Tuning a nanobody against a Rieske iron-sulfur subunit

The target was the Rieske iron-sulfur subunit of the cytochrome bc1 complex from Actinomycetota, possibly just one domain of it: MSAVGGAGGGRTAVADVDASAPVGTVVPAELDGLPVTVVRHEGGWVVVDDECTHAACPFGADGEVFDGHVLACNCHGSEFDLRTGEVLLGPAERALTVRALAVVEGRLVVAGDGPADRP

The starting nanobody, numbered sequentially along its chain like the target, was: QVQLVESGGGLVQPGGSLRLSCAASGFTSSKYVVNWYRQVPGQGLEWVTSIDVDGYPEYADSVKGRFTVSRDNPKSTVSLQMNSLKPEDTGVYYCMAFPRNGLQPKHWGQGTQVTVSS

Computed backbone of the complex, before any changes:
């Protein structure tokens, strides 16, 4: 998948994922040539780096969402809050960088280039 | 019914040792990753160690070199040998198991108290 331009030319498109996919959807993608993971949680769409902060296991292959907003890495059982990136359960100690996505013209783009950010 | 039961906790002086056991029943424990966590009152759970399905261990920095985790798949047990115990190791120790292939459920034990005090 590749980034595509959004409205206004300043937005970074993440993926051609089905924006109507259900809560719990976890999809590998790329952002600026780097692996990332797109996740639908109860609060919306987000993107995170593909690697768990504990042992670099890929969320695209080893990630699972539960309780509507928790991303679990199934390598060692670390859990993260998708609303904030905070570690909820170790072994991970470092938070994820979580970036909200918006739907613009049928595509997921990184939020924050417009008038308001959303999680 | 699936169950994890911890044992081996107790009161020990600083510098002492304890060996905790996590016994599994009702499922094939050899297909599960097993983690140990500890809870100090008033704080969240702290990860202590993991042992994967192949027996490969990982440790938190605070316990590395002092604790050793091992598994005995024929007996469906995981053991945590805790040496050179410090007051900071005091807490309720829980084992947790989850399947390596990324599926729920997670199974938690009820906990065993470890107290390190003079």
């Amino acid at each position: 998948m590749s980034a595509v331009g959004g409205a206004g030319g300043g937005r970074t498109a993440v993926a051609d994922v089905d924006a109507s996919a259900p809560v719990g959807t976890v999809v590998p993608a790329e952002l600026d040539g780097l692996p990332v993971t797109v996740v639908r949680h109860e609060g919306g769409w987000v993107v995170v780096d593909d690697e768990c902060t504990h042992a670099a296991c890929p969320f695209g292959a080893d990630g699972e969402v539960f309780d509507g907003h928790v991303l679990a890495c199934n390598c060692h059982g670390s859990e993260f809050d998708l609303r904030t990136g905070e570690v909820l359960l170790g072994p991970a100690e470092r938070a994820l960088t979580v970036r909200a996505l918006a739907v613009v013209e049928g595509r997921l783009v990184v939020a924050g280039d417009g008038p308001a950010d959303r999680p | 019914q699936v169950q994890l039961v911890e044992s081996g906790g107790g009161l020990v002086q600083p510098g002492g040792s304890l060996r905790l056991s996590c016994a599994a029943s009702g499922f094939t424990s050899s297909k599960y990753v097993v983690n140990w966590y500890r809870q100090v009152p008033g704080q969240g759970l702290e990860w202590v160690t993991s042992i994967d399905v192949d027996g490969y261990p990982e440790y938190a920095d605070s316990v590395k070199g002092r604790f050793t985790v091992s598994r005995d798949n024929p007996k469906s047990t995981v053991s945590l040998q805790m040496n050179s115990l410090k007051p900071e190791d005091t807490g309720v120790y829980y084992c947790m198991a989850f399947p390596r292939n990324g599926l729920q459920p997670k199974h938690w034990g009820q906990g065993t108290q470890v107290t390190v005090s003079s």

Every structure and effect reported here came from computational prediction rather than measurement.

The first step combined V33→L and G102→Q. Predicted binding was stronger than that of the starting design, and the variant became the current lead. In CDR1, V33 had only grazed the target's C75, whereas the longer leucine settled against H76. In CDR3, position 102 lost its backbone hydrogen bond to the target's N74. The new packing seems the likelier source of the gain, though neither mutation was tested alone.

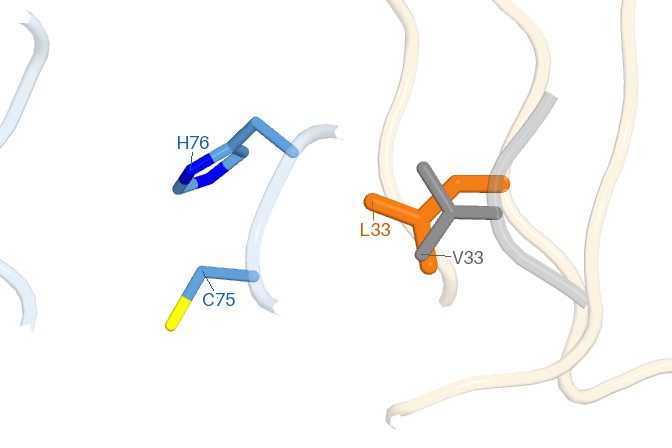
V33→L beside the target's C75 and H76, with the old side chain in gray, the new one in orange and target residues in blue. Throughout, dashed lines are the polar contacts of just the one model drawn; the discussion ignores those that don't recur across predictions.

Next came N101→R and L103→R, both in CDR3. This form was predicted to grip the target more tightly and took over as lead. N101 had hardly reached the target, but arginine lay against D62 and C75, formed a salt bridge with D62 and made a backbone-to-backbone hydrogen bond with N74. Position 103 moved from the target's N74 and G77 to E64. Positive side chains plausibly suited this acidic patch.

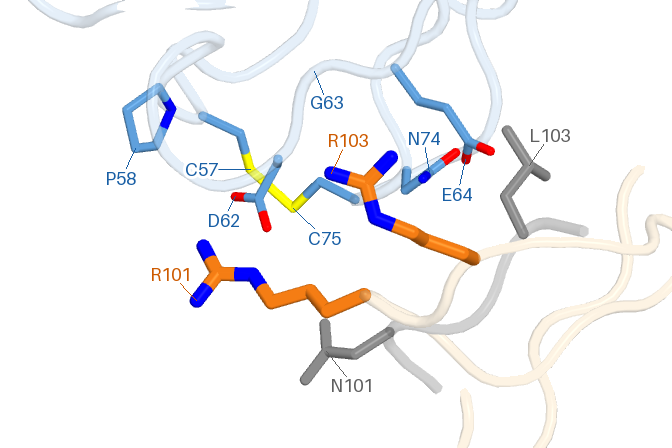
N101→R and L103→R near the target's D62, E64, N74 and C75, with the old binder laid onto the new pose.

With K106→R, also in CDR3, the modelled hold on the target was stronger, and the mutation was carried forward. Lysine had already touched the target's G77 and formed a salt bridge with E79. Arginine kept both, packed against F66, and added hydrogen bonds to N74 and the backbone of C73 and G77. The charge was unchanged, so the advantage probably came from the broad guanidinium group, which can donate hydrogen bonds in several directions.

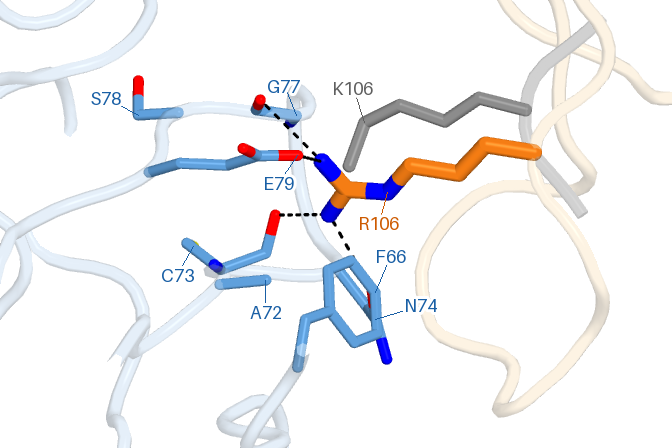
K106→R among the target's F66, C73, N74, G77 and E79.

In the variant pairing R101→F with R106→K, the computed interaction was weakened, so the lead stayed. Phenylalanine preserved the packing and backbone bond at 101 but could not form a salt bridge with the target's D62. Lysine still paired with E79 but gave up F66 and arginine's hydrogen bonds. Either loss could have mattered.

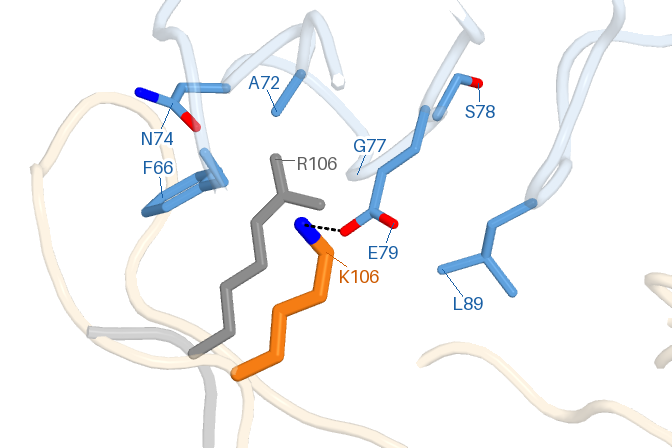
R106→K near the target's F66, G77, E79 and L89.

R106→H left the predicted hold far looser than the current lead's. Histidine still reached the target's F66 and N74, but the E79 salt bridge and the bonds to the C73 and G77 backbone disappeared. Shorter and mostly neutral, it apparently could not span the same site.

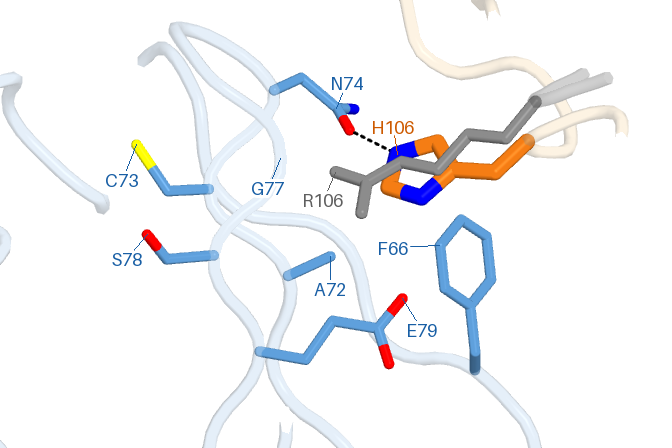
R106→H with the target's F66, C73, N74, G77 and E79.

The next step joined N35→Q in CDR1 with R103→S. Binding was predicted to be much weaker than the lead's. Glutamine kept the hydrogen bond to the target's H76 backbone, and serine swapped packing on E64 for a hydrogen bond. Those modest changes explained little, but the binder's R100 and R106 also lost contacts, suggesting that CDR3 had shifted.

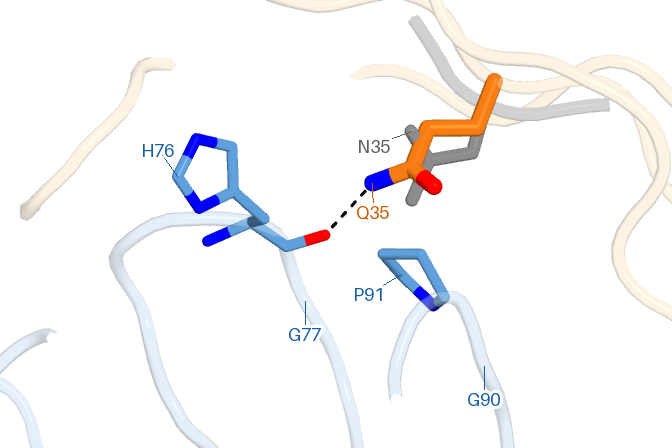
N35→Q near the target's H76, G77, G90 and P91.

The R101→L form was expected to grip less tightly than the lead. Leucine merely brushed the target's N74, giving up D62 and C75, and the neighboring binder residues R100 and Q102 lost hydrogen bonds too. Arginine's pairing with D62 may have helped hold this whole stretch in place.

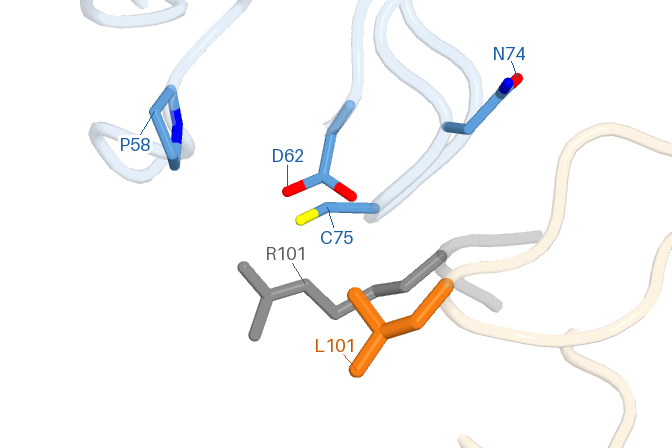
R101→L near the target's D62, N74 and C75.

With S50→D in CDR2 and R106→G, the modelled hold was far weaker. Position 50 stayed at the fringe of the interface, with aspartate just skimming the target's H76 and P91. Glycine, having no side chain, replaced none of arginine's contacts. That was the more obvious cost, although the aspartate could have contributed.

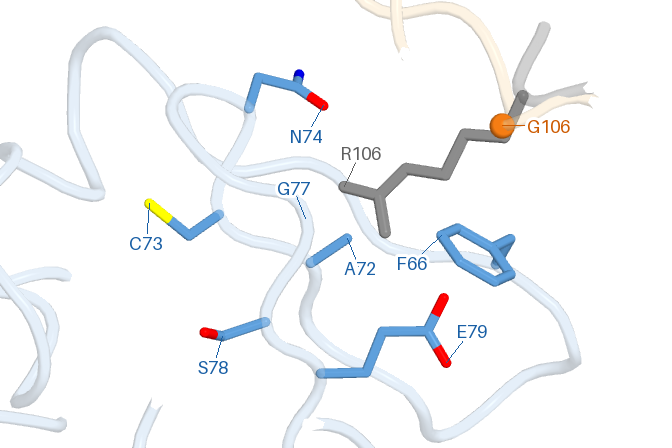
R106→G beside the target's F66, C73, N74, G77 and E79.

When L33→F accompanied R100→K in CDR3, the predicted interaction was sharply weakened. Phenylalanine rested on the target's C75 instead of H76. R100 had packed against C75 and hydrogen-bonded to its backbone, but lysine found no lasting contact, and the binder's R101 lost its salt bridge with D62. Keeping the positive charge was not enough in this combination.

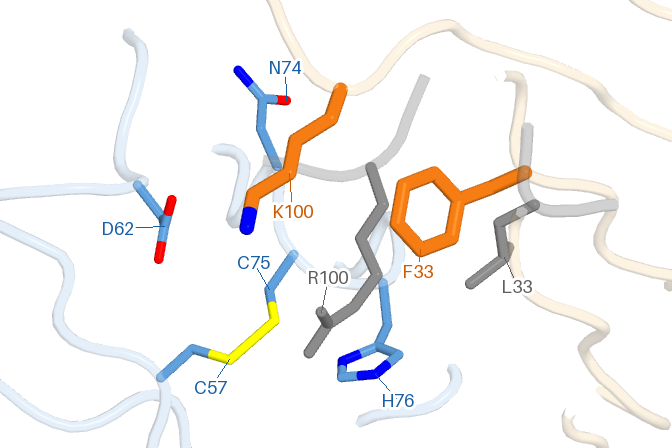
L33→F and R100→K near the target's D62, N74, C75 and H76.

F98→T, in CDR3, left the computed hold much looser than the lead's. The aromatic ring had covered the target's N74, H76 and G77, while the small threonine reached only N74. The binder's R100 lost its contacts with C75, and R101 its backbone bond to N74, so the ring probably supported the loop as well as covering the target.

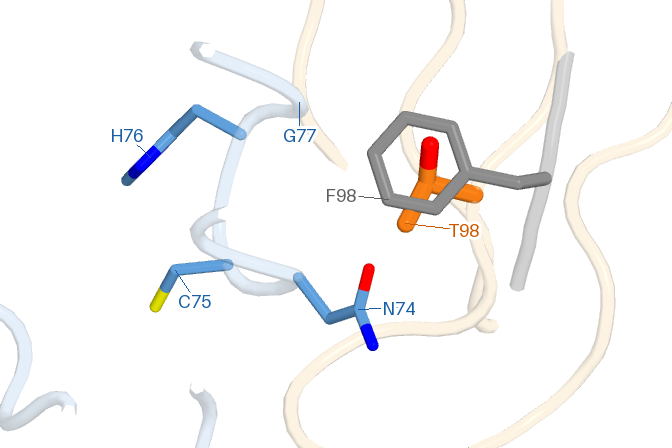
F98→T against the target's N74, C75, H76 and G77.

Another step paired L33→Y with R100→K. Predicted binding fell far below that of the current lead. Tyrosine maintained the packing on the target's H76, while lysine only skimmed N74 and C75. Both variants carrying K100 had now fared badly, which pointed to the lost arginine, but both also had a bulky aromatic at 33, so the causes could not be separated.

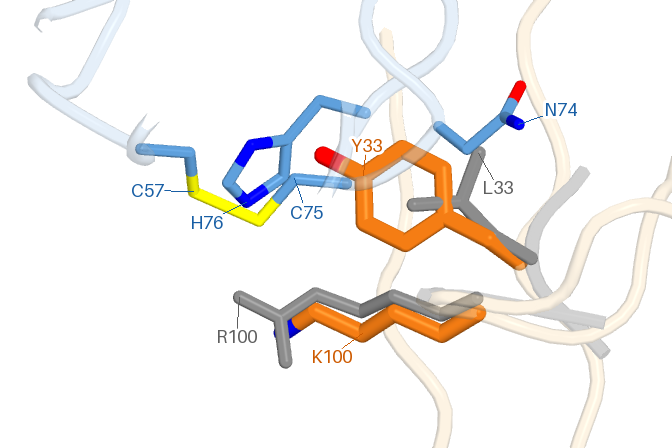
L33→Y and R100→K near the target's N74, C75 and H76.

The R101→V form was modelled as gripping less tightly. Valine made only a glancing contact with the target's N74. The loop rearranged, with the binder's R100 taking over the D62 salt bridge and Q102 and R103 finding hydrogen bonds to G63 and E64. Bonds to N74 and C75 were lost, however, and the new ones evidently did not compensate.

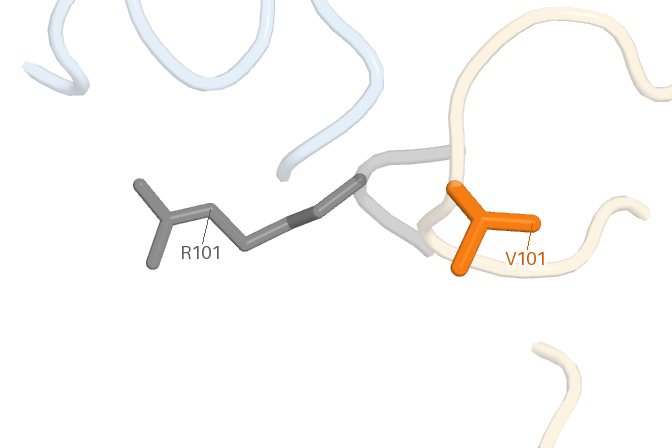
R101→V, with the old binder laid onto the new pose and no target residue close enough to draw.

With P99→K and R103→Y, both in CDR3, the predicted hold was about unchanged, and the lead was retained. Lysine added only a faint touch on the target's N74. Tyrosine spread across F66, A72, G77 and E79, hydrogen-bonding to E79 and the G77 backbone. Meanwhile the binder's L33 lost its packing on H76 and R100 its bond to C75, so gains and losses may have cancelled.

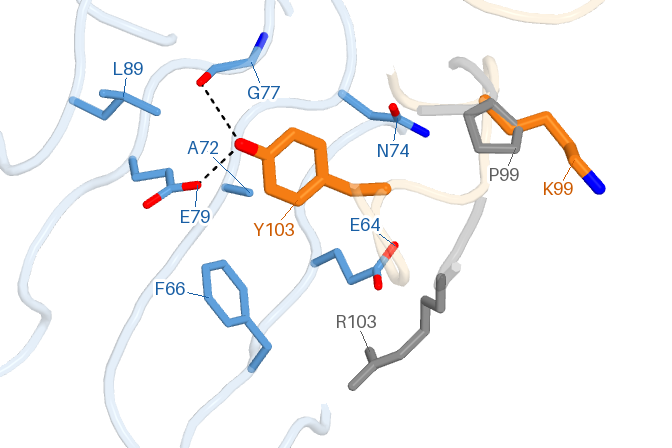
P99→K and R103→Y near the target's F66, A72, N74, G77 and E79, with the old binder laid onto the new pose.

In the R103→L variant, which restored the starting residue, the computed interaction was greatly weakened. Leucine still packed on the target's E64 and also reached N74, but the binder's R100 came away from C75 and R101 lost its backbone bond to N74. The damage appeared to be indirect, through the seating of the loop.

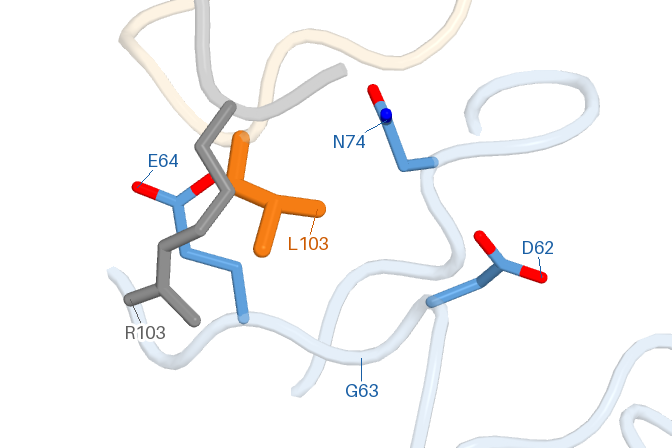
R103→L near the target's D62, G63, E64 and N74.

Together, F98→E and R106→N left the predicted hold far looser than the lead's. The model could not place this variant reliably, so its contacts could not be read. Chemically, it lost both the ring and the guanidinium and introduced a negative charge facing an acidic target, any of which could have hurt.

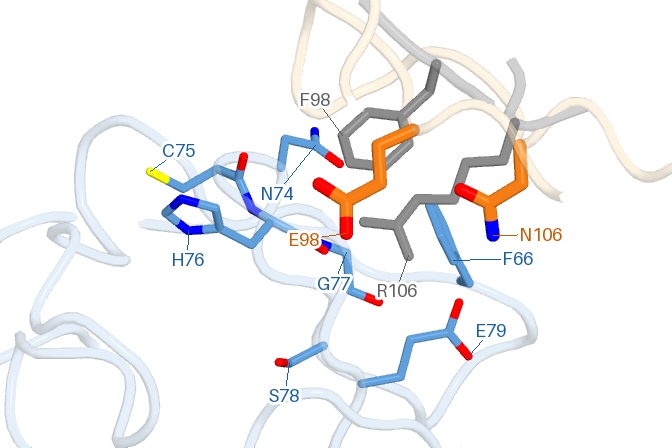
F98→E and R106→N near the target's N74, H76, G77 and E79, with the variant laid onto the earlier design's pose.

For Q102→Y with R106→W, binding was predicted to be much weaker than the lead's. In the lead, Q102 had recovered the backbone hydrogen bond to the target's N74, and tyrosine lost it. Tryptophan packed on A72, N74, G77 and E79 but made none of arginine's polar bonds, suggesting that bulk was a poor substitute for them.

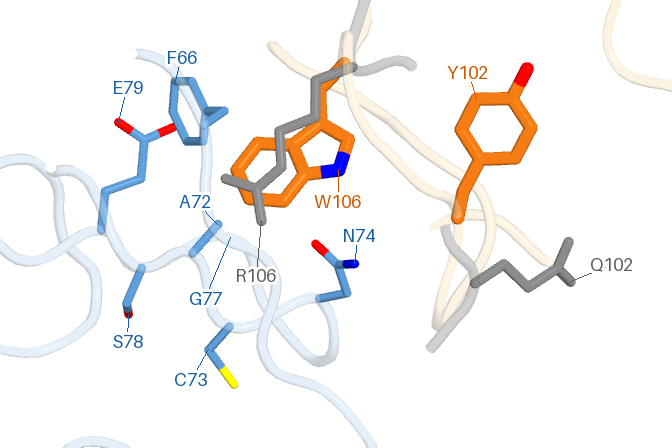
Q102→Y and R106→W near the target's A72, N74, G77 and E79.

The best design overall was the lead from the third step, carrying V33→L, N101→R, G102→Q, L103→R and K106→R. It was predicted to bind far better than the start, with a confidently modelled interface.

Its sequence was: QVQLVESGGGLVQPGGSLRLSCAASGFTSSKYLVNWYRQVPGQGLEWVTSIDVDGYPEYADSVKGRFTVSRDNPKSTVSLQMNSLKPEDTGVYYCMAFPRRQRQPRHWGQGTQVTVSS

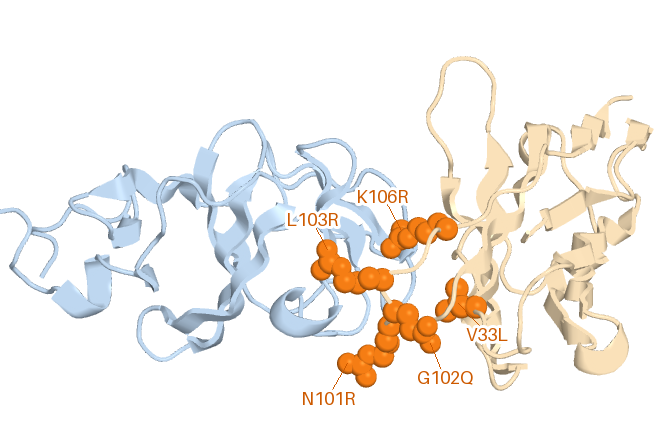
The final complex, with the target in pale blue, the binder in pale orange and side chains that differ from the start as orange spheres.

For this target, the predictions favored a positively charged CDR3 that gripped the C73 to G77 loop and reached the acidic residues around it. The clearest preferences on the binder were arginine at 106 for E79 and the loop backbone, arginine at 101 for D62, and phenylalanine at 98 over N74, H76 and G77. Arginine also suited 103, beside E64, though tyrosine was tolerated there alongside K99. R100 on C75 and L33 on H76 looked worth keeping, on evidence from paired mutations only.

The rest of the modelled interface came from the binder's N35 and Q102 bonding to H76 and N74, E58 meeting H54, and the framework residues Y37, L45, W47 and W108 packing around the target's L89 to P91. Of these, E58 and the framework residues were never varied. The predictions argued against shrinking F98, putting hydrophobic residues at 101, returning 103 to leucine, or replacing R106, even with lysine.